Side-chain swaps in an antibody Fv against Spt4

The surface this antibody covers is made almost entirely of loops, with a cysteine-rich stretch alongside a mix of charged and polar side chains. It belongs to the transcription elongation factor Spt4 from Thermoproteota.

Target sequence: MGRRVKVPPFKACRRCKSLVPREATRCSVCGSTDLTEDWEGVVIILDPEKSLIAKKLEITRPGRYALKVR

Starting Fv: VH: QVQLQESGPGLVKPSQTLSLTCSFSGFSLTRKLMALGWIRQPSGKGLEWLAHIDFDDEKYYNPSLKSRLTISKDTSKNQVSLKITSVTAADTAVYFCARVDIQSKLIDSWGQGTLVTVSS VL: DIQMTQSTSSLSASVGDRVTITCRASQSIDDDLNWYQQKPGKAVKLLIYWSSRLRSGVPSRFSGSGSGTDYTLTISSLQQEDFATYFCQQMLNGLITFGQGTKLEIK

Predicted complex (target, then binder):
Amino acid sequence: MGRRVKVPPFKACRRCKSLVPREATRCSVCGSTDLTEDWEGVVIILDPEKSLIAKKLEITRPGRYALKVR
Amino acid sequence: QVQLQESGPGLVKPSQTLSLTCSFSGFSLTRKLMALGWIRQPSGKGLEWLAHIDFDDEKYYNPSLKSRLTISKDTSKNQVSLKITSVTAADTAVYFCARVDIQSKLIDSWGQGTLVTVSS
Amino acid sequence: DIQMTQSTSSLSASVGDRVTITCRASQSIDDDLNWYQQKPGKAVKLLIYWSSRLRSGVPSRFSGSGSGTDYTLTISSLQQEDFATYFCQQMLNGLITFGQGTKLEIK
Repeated sequence: MGRRVKVPPFKACRRCKSLVPREATRCSVCGSTDLTEDWEGVVIILDPEKSLIAKKLEITRPGRYALKVR
Repeated sequence: QVQLQESGPGLVKPSQTLSLTCSFSGFSLTRKLMALGWIRQPSGKGLEWLAHIDFDDEKYYNPSLKSRLTISKDTSKNQVSLKITSVTAADTAVYFCARVDIQSKLIDSWGQGTLVTVSS
Repeated sequence: DIQMTQSTSSLSASVGDRVTITCRASQSIDDDLNWYQQKPGKAVKLLIYWSSRLRSGVPSRFSGSGSGTDYTLTISSLQQEDFATYFCQQMLNGLITFGQGTKLEIK
């Protein structure tokens, strides 16, 4: 059975990789309107100063982020 | 450590263009959502944000002043500049350079400020 | 545009007093409210970020609280060096606004 009408629960910001609600028209973090459903992977950052992944992704704020954004 | 140094004309005549430069040191502008910008304060009054520019040249302007403002950067000189056109006495203020973390939605460093007086 | 309101423009208090400064946003800002201290002759400095997080190096007598639209800065035991003007600030969509400031005068 195909997934013809499924919609991803979140969009990702192409500027900052933040995951935002599907209905959002702007990223609540950086204000960008460049939002996409073409993302994969979730990382949750609790403490950016102690997270190697946060440093690699240039994340300074706790939150939910896409690992890869197209 | 982070250092932000404002440079400005001191005195500007009405109707002229005010030009400000911020020289920065002690950090690299390598993070996309790290920005430098300008905040002003008229004597005895509050703080008014003017503009900032990030690593990717994305520019943010105070909507009420946008038509008079131009922000730019010169990464080879570690400088960010602001121009304000058609100045009046209302533009007399101390002008601060500031480092803005757009992702964290905060200002983490401020310069000492430079006074600009608009007077005939 | 989001307006930030600090309804009290100045306060007088004595060393040792508990002082509370308030800030109201015209719409919810998701606890992205910061507090700054301005002293004459010194650079403005960030005290509290994201409503309640104390910046490294800031004395523990400073604290922040609030959510949605209503935020407070508290100094639990006022010291002589706390004479300053305090500003709240928000940054929705990369656009910054400040409260009008609250000047704290020490008797």

Every structure and every effect on binding described here comes from computation, not from experiment. Residues are numbered sequentially along each chain, and binder positions are marked VH or VL. Each variant is made from, and compared with, the parent sequence, meaning the best design so far.

VH Y60 lies in CDR-H2, and its contacts are unknown because the starting Fv cannot be placed reliably on the target. Does VH Y60->T improve or worsen binding?

Result: It is predicted to worsen it. The variant has no dependable placement either, so contacts cannot explain the cost of trading an aromatic ring for a short, branched side chain.

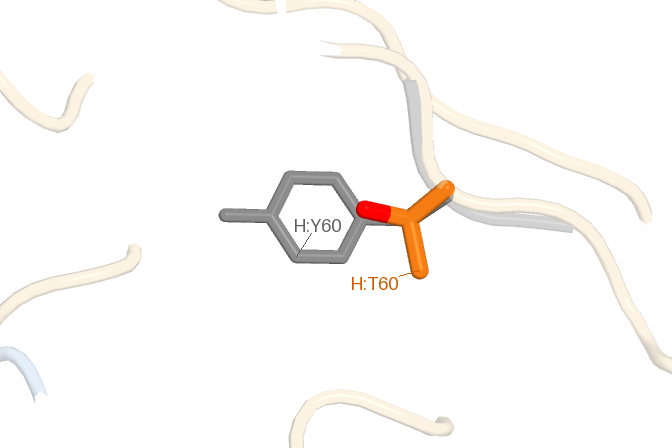
VH Y60->T, with the old binder laid onto the new pose, the old side chain gray and the new orange; target residues, blue in these views, are too distant to draw. Throughout, dashed lines are the polar contacts of just the one model drawn; only those that persist from model to model count as bonds in the text.

Tryptophan offers a larger ring system in place of the same tyrosine. What does VH Y60->W do to affinity?

Result: It leaves predicted affinity about where it was. The tryptophan only grazes target R15 and C30, probably too lightly to add anything.

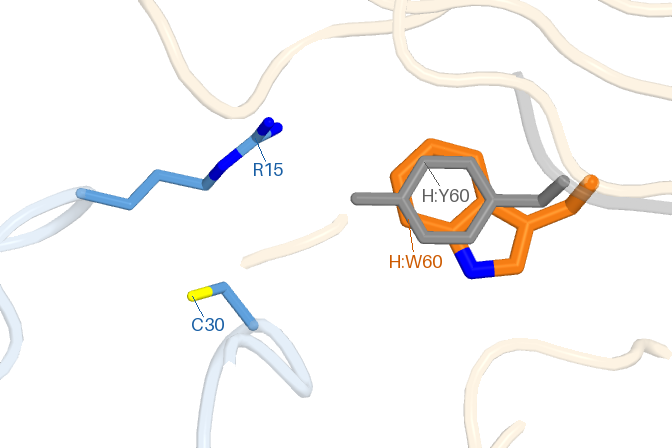
VH Y60->W with target R15 and C30.

Glycine removes that side chain altogether. How would you rate VH Y60->G as a modification?

Result: Neutral, most likely, for modelled binding. The placement remains uncertain, and it is unclear why glycine is tolerated where threonine is not. Size alone cannot account for it.

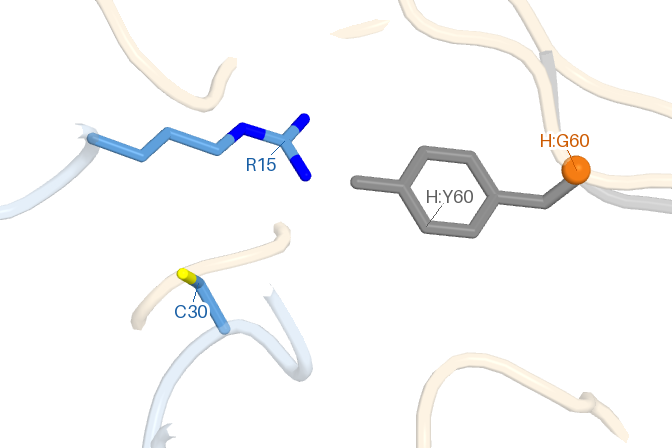
VH Y60->G with target R15 and C30.

VH Q103, in CDR-H3, has no established partners in the starting Fv. True or false: VH Q103->H would outperform the parent sequence.

Result: False, the two are predicted to tie. Exchanging a flexible amide for a polar ring yields no trustworthy binding geometry, and glutamine stays.

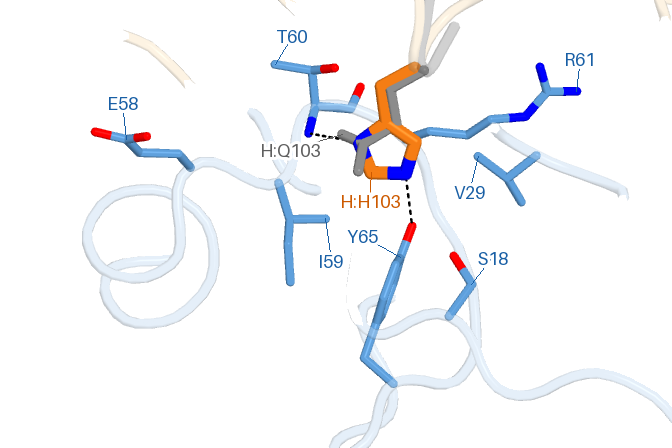
VH Q103->H with target residues including V29, I59, T60 and R61.

VH R31 sits in CDR-H1, its contacts likewise unresolved. What is the effect on affinity of VH R31->K, which keeps the positive charge?

Result: Computed affinity decreases. There are no reliable contacts to inspect, but the outcome suggests that charge is not all the arginine supplies.

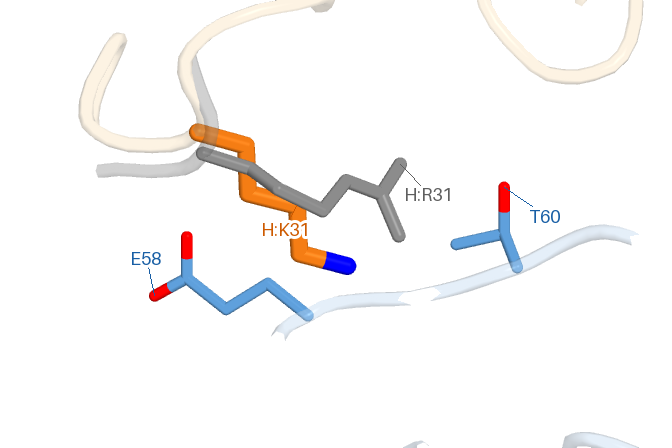
VH R31->K with target E58 and T60.

VH K105 is a long, positively charged CDR-H3 residue whose partners are also undefined. Does VH K105->N improve or worsen binding?

Result: It worsens predicted binding. Asparagine is shorter and uncharged, and without a settled complex either difference could be responsible.

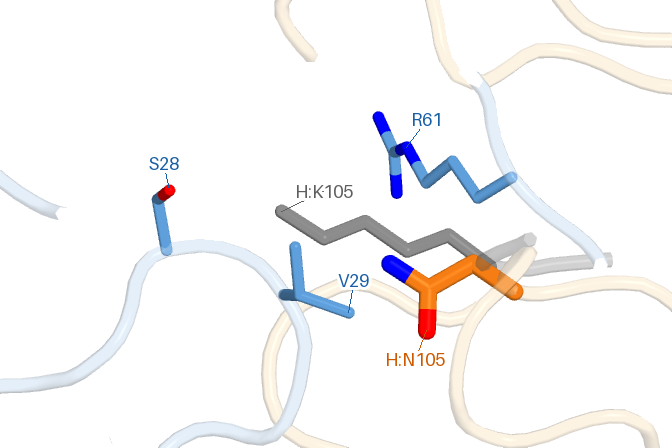
VH K105->N with target S28, V29 and R61.

Back in CDR-H1, glutamate reverses the charge of the still unplaced arginine. What does VH R31->E do to affinity?

Result: It is expected to reduce it. No clear geometry emerges to say why, though arginine is now preferred to both a basic and an acidic replacement.

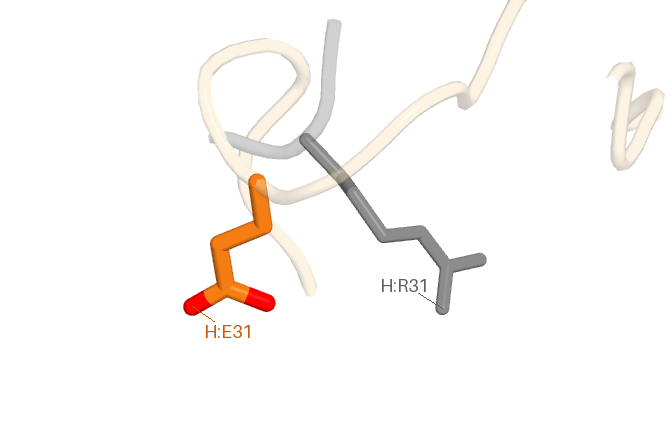
VH R31->E, with the old binder laid onto the new pose and no target residue near enough to draw.

VL N93 is a small polar residue in CDR-L3, with no contacts that can be assigned. How would you rate VL N93->Y?

Result: Beneficial, most likely, for predicted binding. The Fv now takes a definite position, with the tyrosine resting against target R26, C27, S28 and G31. Its broad ring plausibly covers this cysteine-bearing loop in a way that a small amide cannot. The swap is carried forward into the parent sequence.

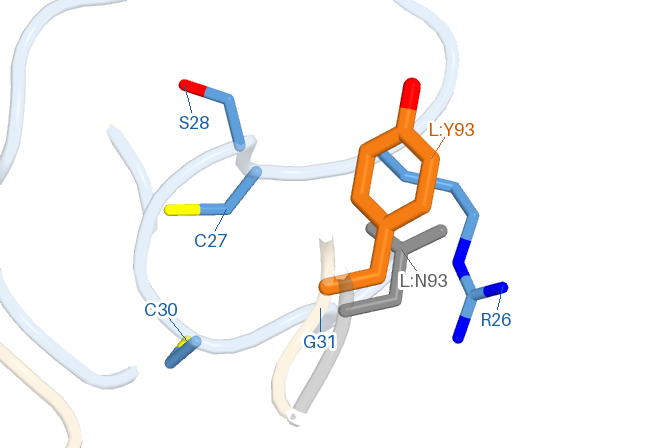
VL N93->Y with target R26, C27, S28, C30 and G31.

In this parent sequence, VH R31 lies against target E58 and T60 and hydrogen-bonds to the threonine. True or false: VH R31->K would outperform the parent sequence.

Result: False, it is predicted to underperform. Lysine only brushes target E58 and loses the bond to target T60. Arginine's longer reach and flat guanidinium group probably make contacts that neither lysine nor the earlier glutamate can reproduce.

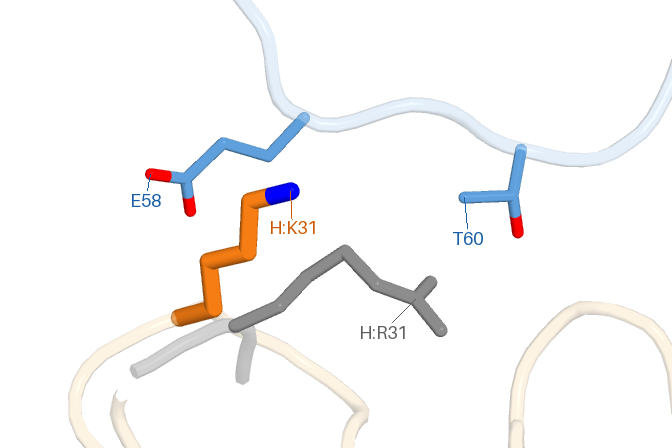
VH R31->K with target E58 and T60.

VH S104, in CDR-H3, hydrogen-bonds to target T60. What is the effect of VH S104->R on affinity?

Result: There is no discernible effect on computed affinity. Arginine leans on target T60, and new contacts join VH L33 to target R15, VH Q103 to target T60 and VH K105 to target R61. Meanwhile VH R31 leaves target E58, VL L92 leaves target S28, and VH D101 loses its hydrogen bond to target T60. The gains and losses seem to cancel, and the swap is not kept.

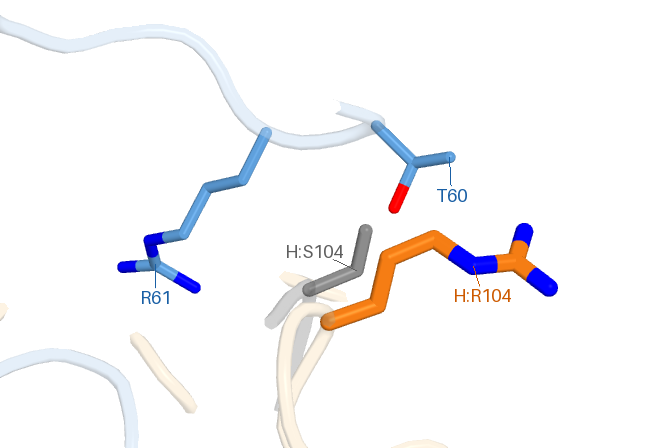
VH S104->R with target T60 and R61.

VH Y60 now has visible partners, forming hydrogen bonds to target R15 and the backbone of target C30. In this setting, does VH Y60->T improve or worsen binding?

Result: It worsens modelled binding. Threonine makes no lasting contact, presumably because its hydroxyl sits too near the main chain to reach. VH L33 gains contact with target R15 and VH S104 gains a backbone hydrogen bond to target R61, but CDR-L3 loosens: VL L92 and Y93 both lose target S28, and the latter also loses target C27.

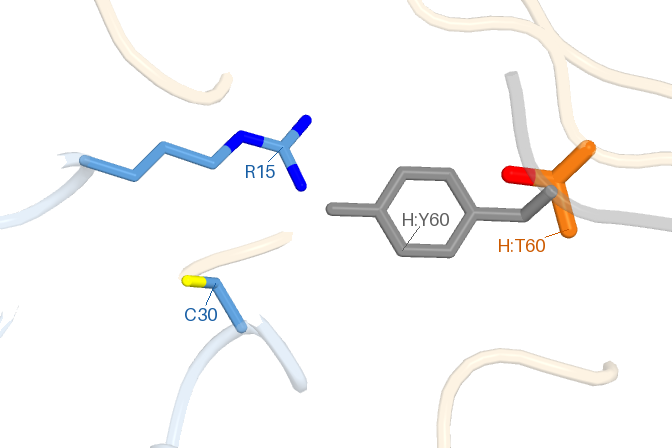
VH Y60->T with target R15 and C30.

Alanine removes the hydroxyl from VH S104, the serine that hydrogen-bonds to target T60. What does VH S104->A do to affinity?

Result: It raises predicted affinity by a large margin. The alanine sits against target T60, and VH K105 gains contact with target R61. Farther off, target E49 picks up a hydrogen bond from framework residue VL Y49 and a salt bridge from VL R53 in CDR-L2. A methyl group is easier to bury than a hydroxyl and needs far less room than arginine, which may let the Fv settle so that more of VL engages. This swap joins VL N93->Y in the parent sequence.

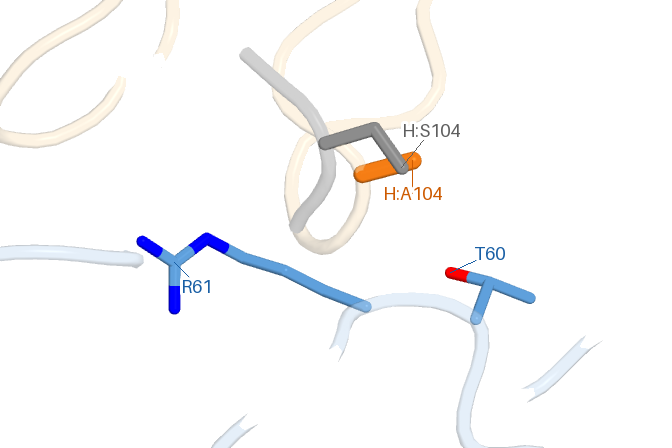
VH S104->A with target T60 and R61.

VL D30, in CDR-L1, has no persistent contact with the target. How would you rate VL D30->Y?

Result: Harmful, most likely, for predicted binding. The tyrosine finds no partner either, while VH Y60 loses its bond to the backbone of target C30 and VH K105 no longer rests on target R61. The effect appears indirect, and local contacts do not explain it.

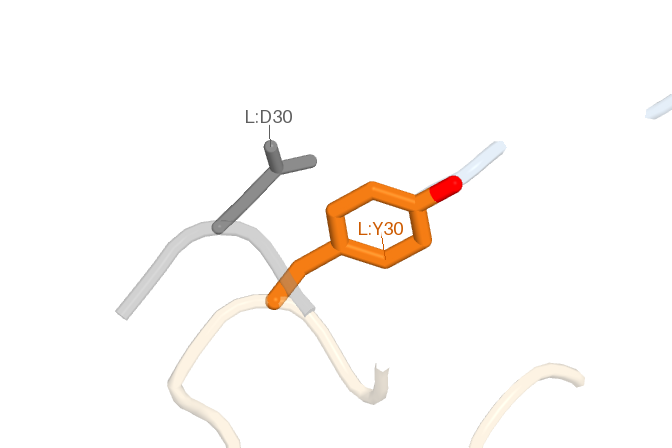
VL D30->Y, with no target residue near enough to draw.

With both retained swaps present, VH Y60 hydrogen-bonds to target R15 and the backbone of target C30, and also presses against that cysteine. True or false: VH Y60->T would outperform this parent sequence.

Result: False, it is again predicted to underperform. Threonine holds no stable contact, VH E58 parts from target R15, and VL Y93 slips off target R26 and C27. In this arrangement the VH tyrosine may help brace its neighbours, although that does not explain the neutral glycine in the starting Fv.

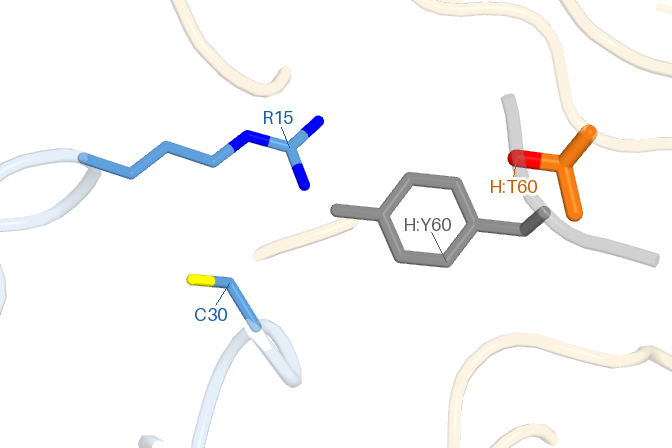
VH Y60->T with target R15 and C30.

VH K105 hydrogen-bonds to the backbone of target S28 and lies along target V29 and R61, bringing its positive charge close to the arginine's. What is the effect of VH K105->D on affinity?

Result: Predicted affinity decreases sharply, and the Fv can no longer be placed with confidence. An opposite charge might be expected to suit target R61, but aspartate's side chain is short and cannot donate a hydrogen bond. Lysine's reach and bonding probably outweigh the nearby repulsion.

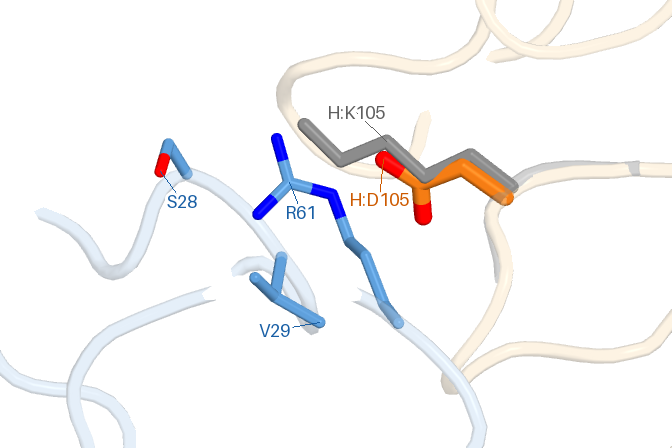
VH K105->D, laid onto the earlier design's pose, with target S28, V29 and R61.

Serine puts a small, neutral side chain in place of that lysine, which spans target S28, V29 and R61. Does VH K105->S improve or worsen binding?

Result: It worsens computed binding. Serine hydrogen-bonds to target R61, but the lysine's other contacts disappear and VH Q103 loses touch with target V29. Asparagine, aspartate and serine all fall short, which suggests that length matters here, perhaps together with the terminal amine.

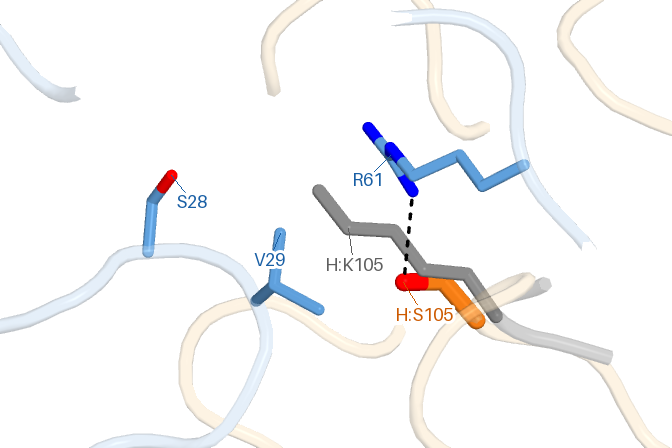
VH K105->S with target S28, V29 and R61.

VL Y93 covers target R26, C27, S28 and G31, and shares a backbone-to-backbone hydrogen bond with target S28. What does VL Y93->S do to affinity?

Result: It reduces predicted affinity. Serine makes no sustained contact, VH E58 comes away from target R15, and VH Y60 loses its bond to the backbone of target C30. Since both serine and asparagine trail tyrosine, the ring's surface seems more important than a polar group alone.

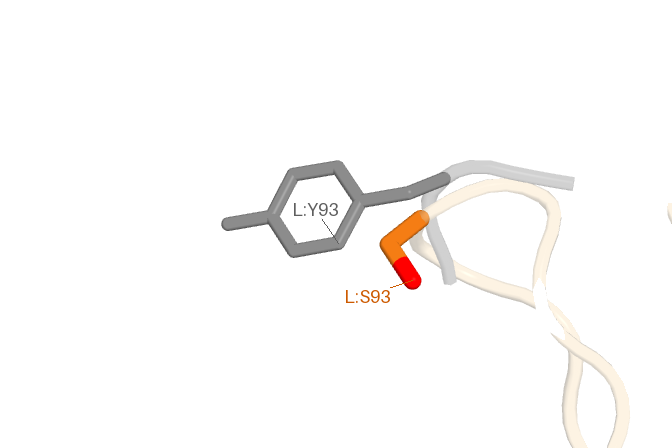
VL Y93->S, with the old binder laid onto the new pose and no target residue near enough to draw.

The best design overall is VL N93->Y/VH S104->A. It is predicted to bind far better than the starting Fv, with moderate confidence in the modelled interface.

Final Fv: VH: QVQLQESGPGLVKPSQTLSLTCSFSGFSLTRKLMALGWIRQPSGKGLEWLAHIDFDDEKYYNPSLKSRLTISKDTSKNQVSLKITSVTAADTAVYFCARVDIQAKLIDSWGQGTLVTVSS VL: DIQMTQSTSSLSASVGDRVTITCRASQSIDDDLNWYQQKPGKAVKLLIYWSSRLRSGVPSRFSGSGSGTDYTLTISSLQQEDFATYFCQQMLYGLITFGQGTKLEIK

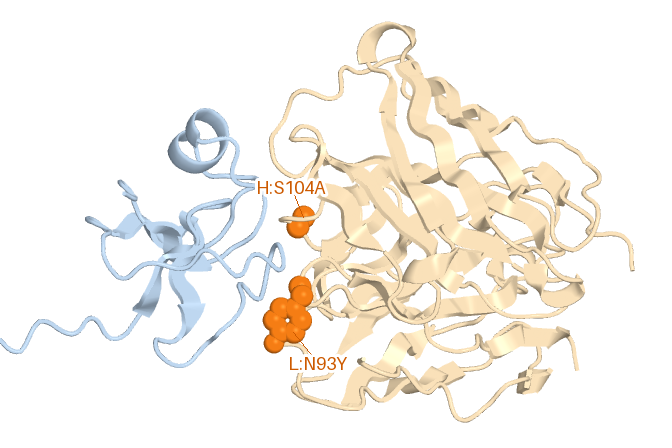
The whole final complex, with the target pale blue, the binder pale orange and the side chains changed by VL N93->Y/VH S104->A as orange spheres.

Against the target's cysteine-rich stretch, the predictions favor tyrosine at VL 93 to cover the loop, and they support keeping tyrosine at VH 60 to link target R15 and C30. Around target T60 and R61, they favor a small nonpolar alanine at VH 104 and a long lysine at VH 105, with arginine at VH 31 reaching target E58. Salt bridges from VH D54 to target R15, VL D32 to target R61, and VL R53 to target D47 and E49 also feature in the model, as does VL W50 against target P48, R61 and P62, though no variant tests these positions.

The predictions argue against threonine at VH 60, lysine or glutamate at VH 31, small polar residues at VL 93 and tyrosine at VL 30. They also disfavor shortening VH K105, above all to aspartate, however attractive a charge pair with target R61 may look.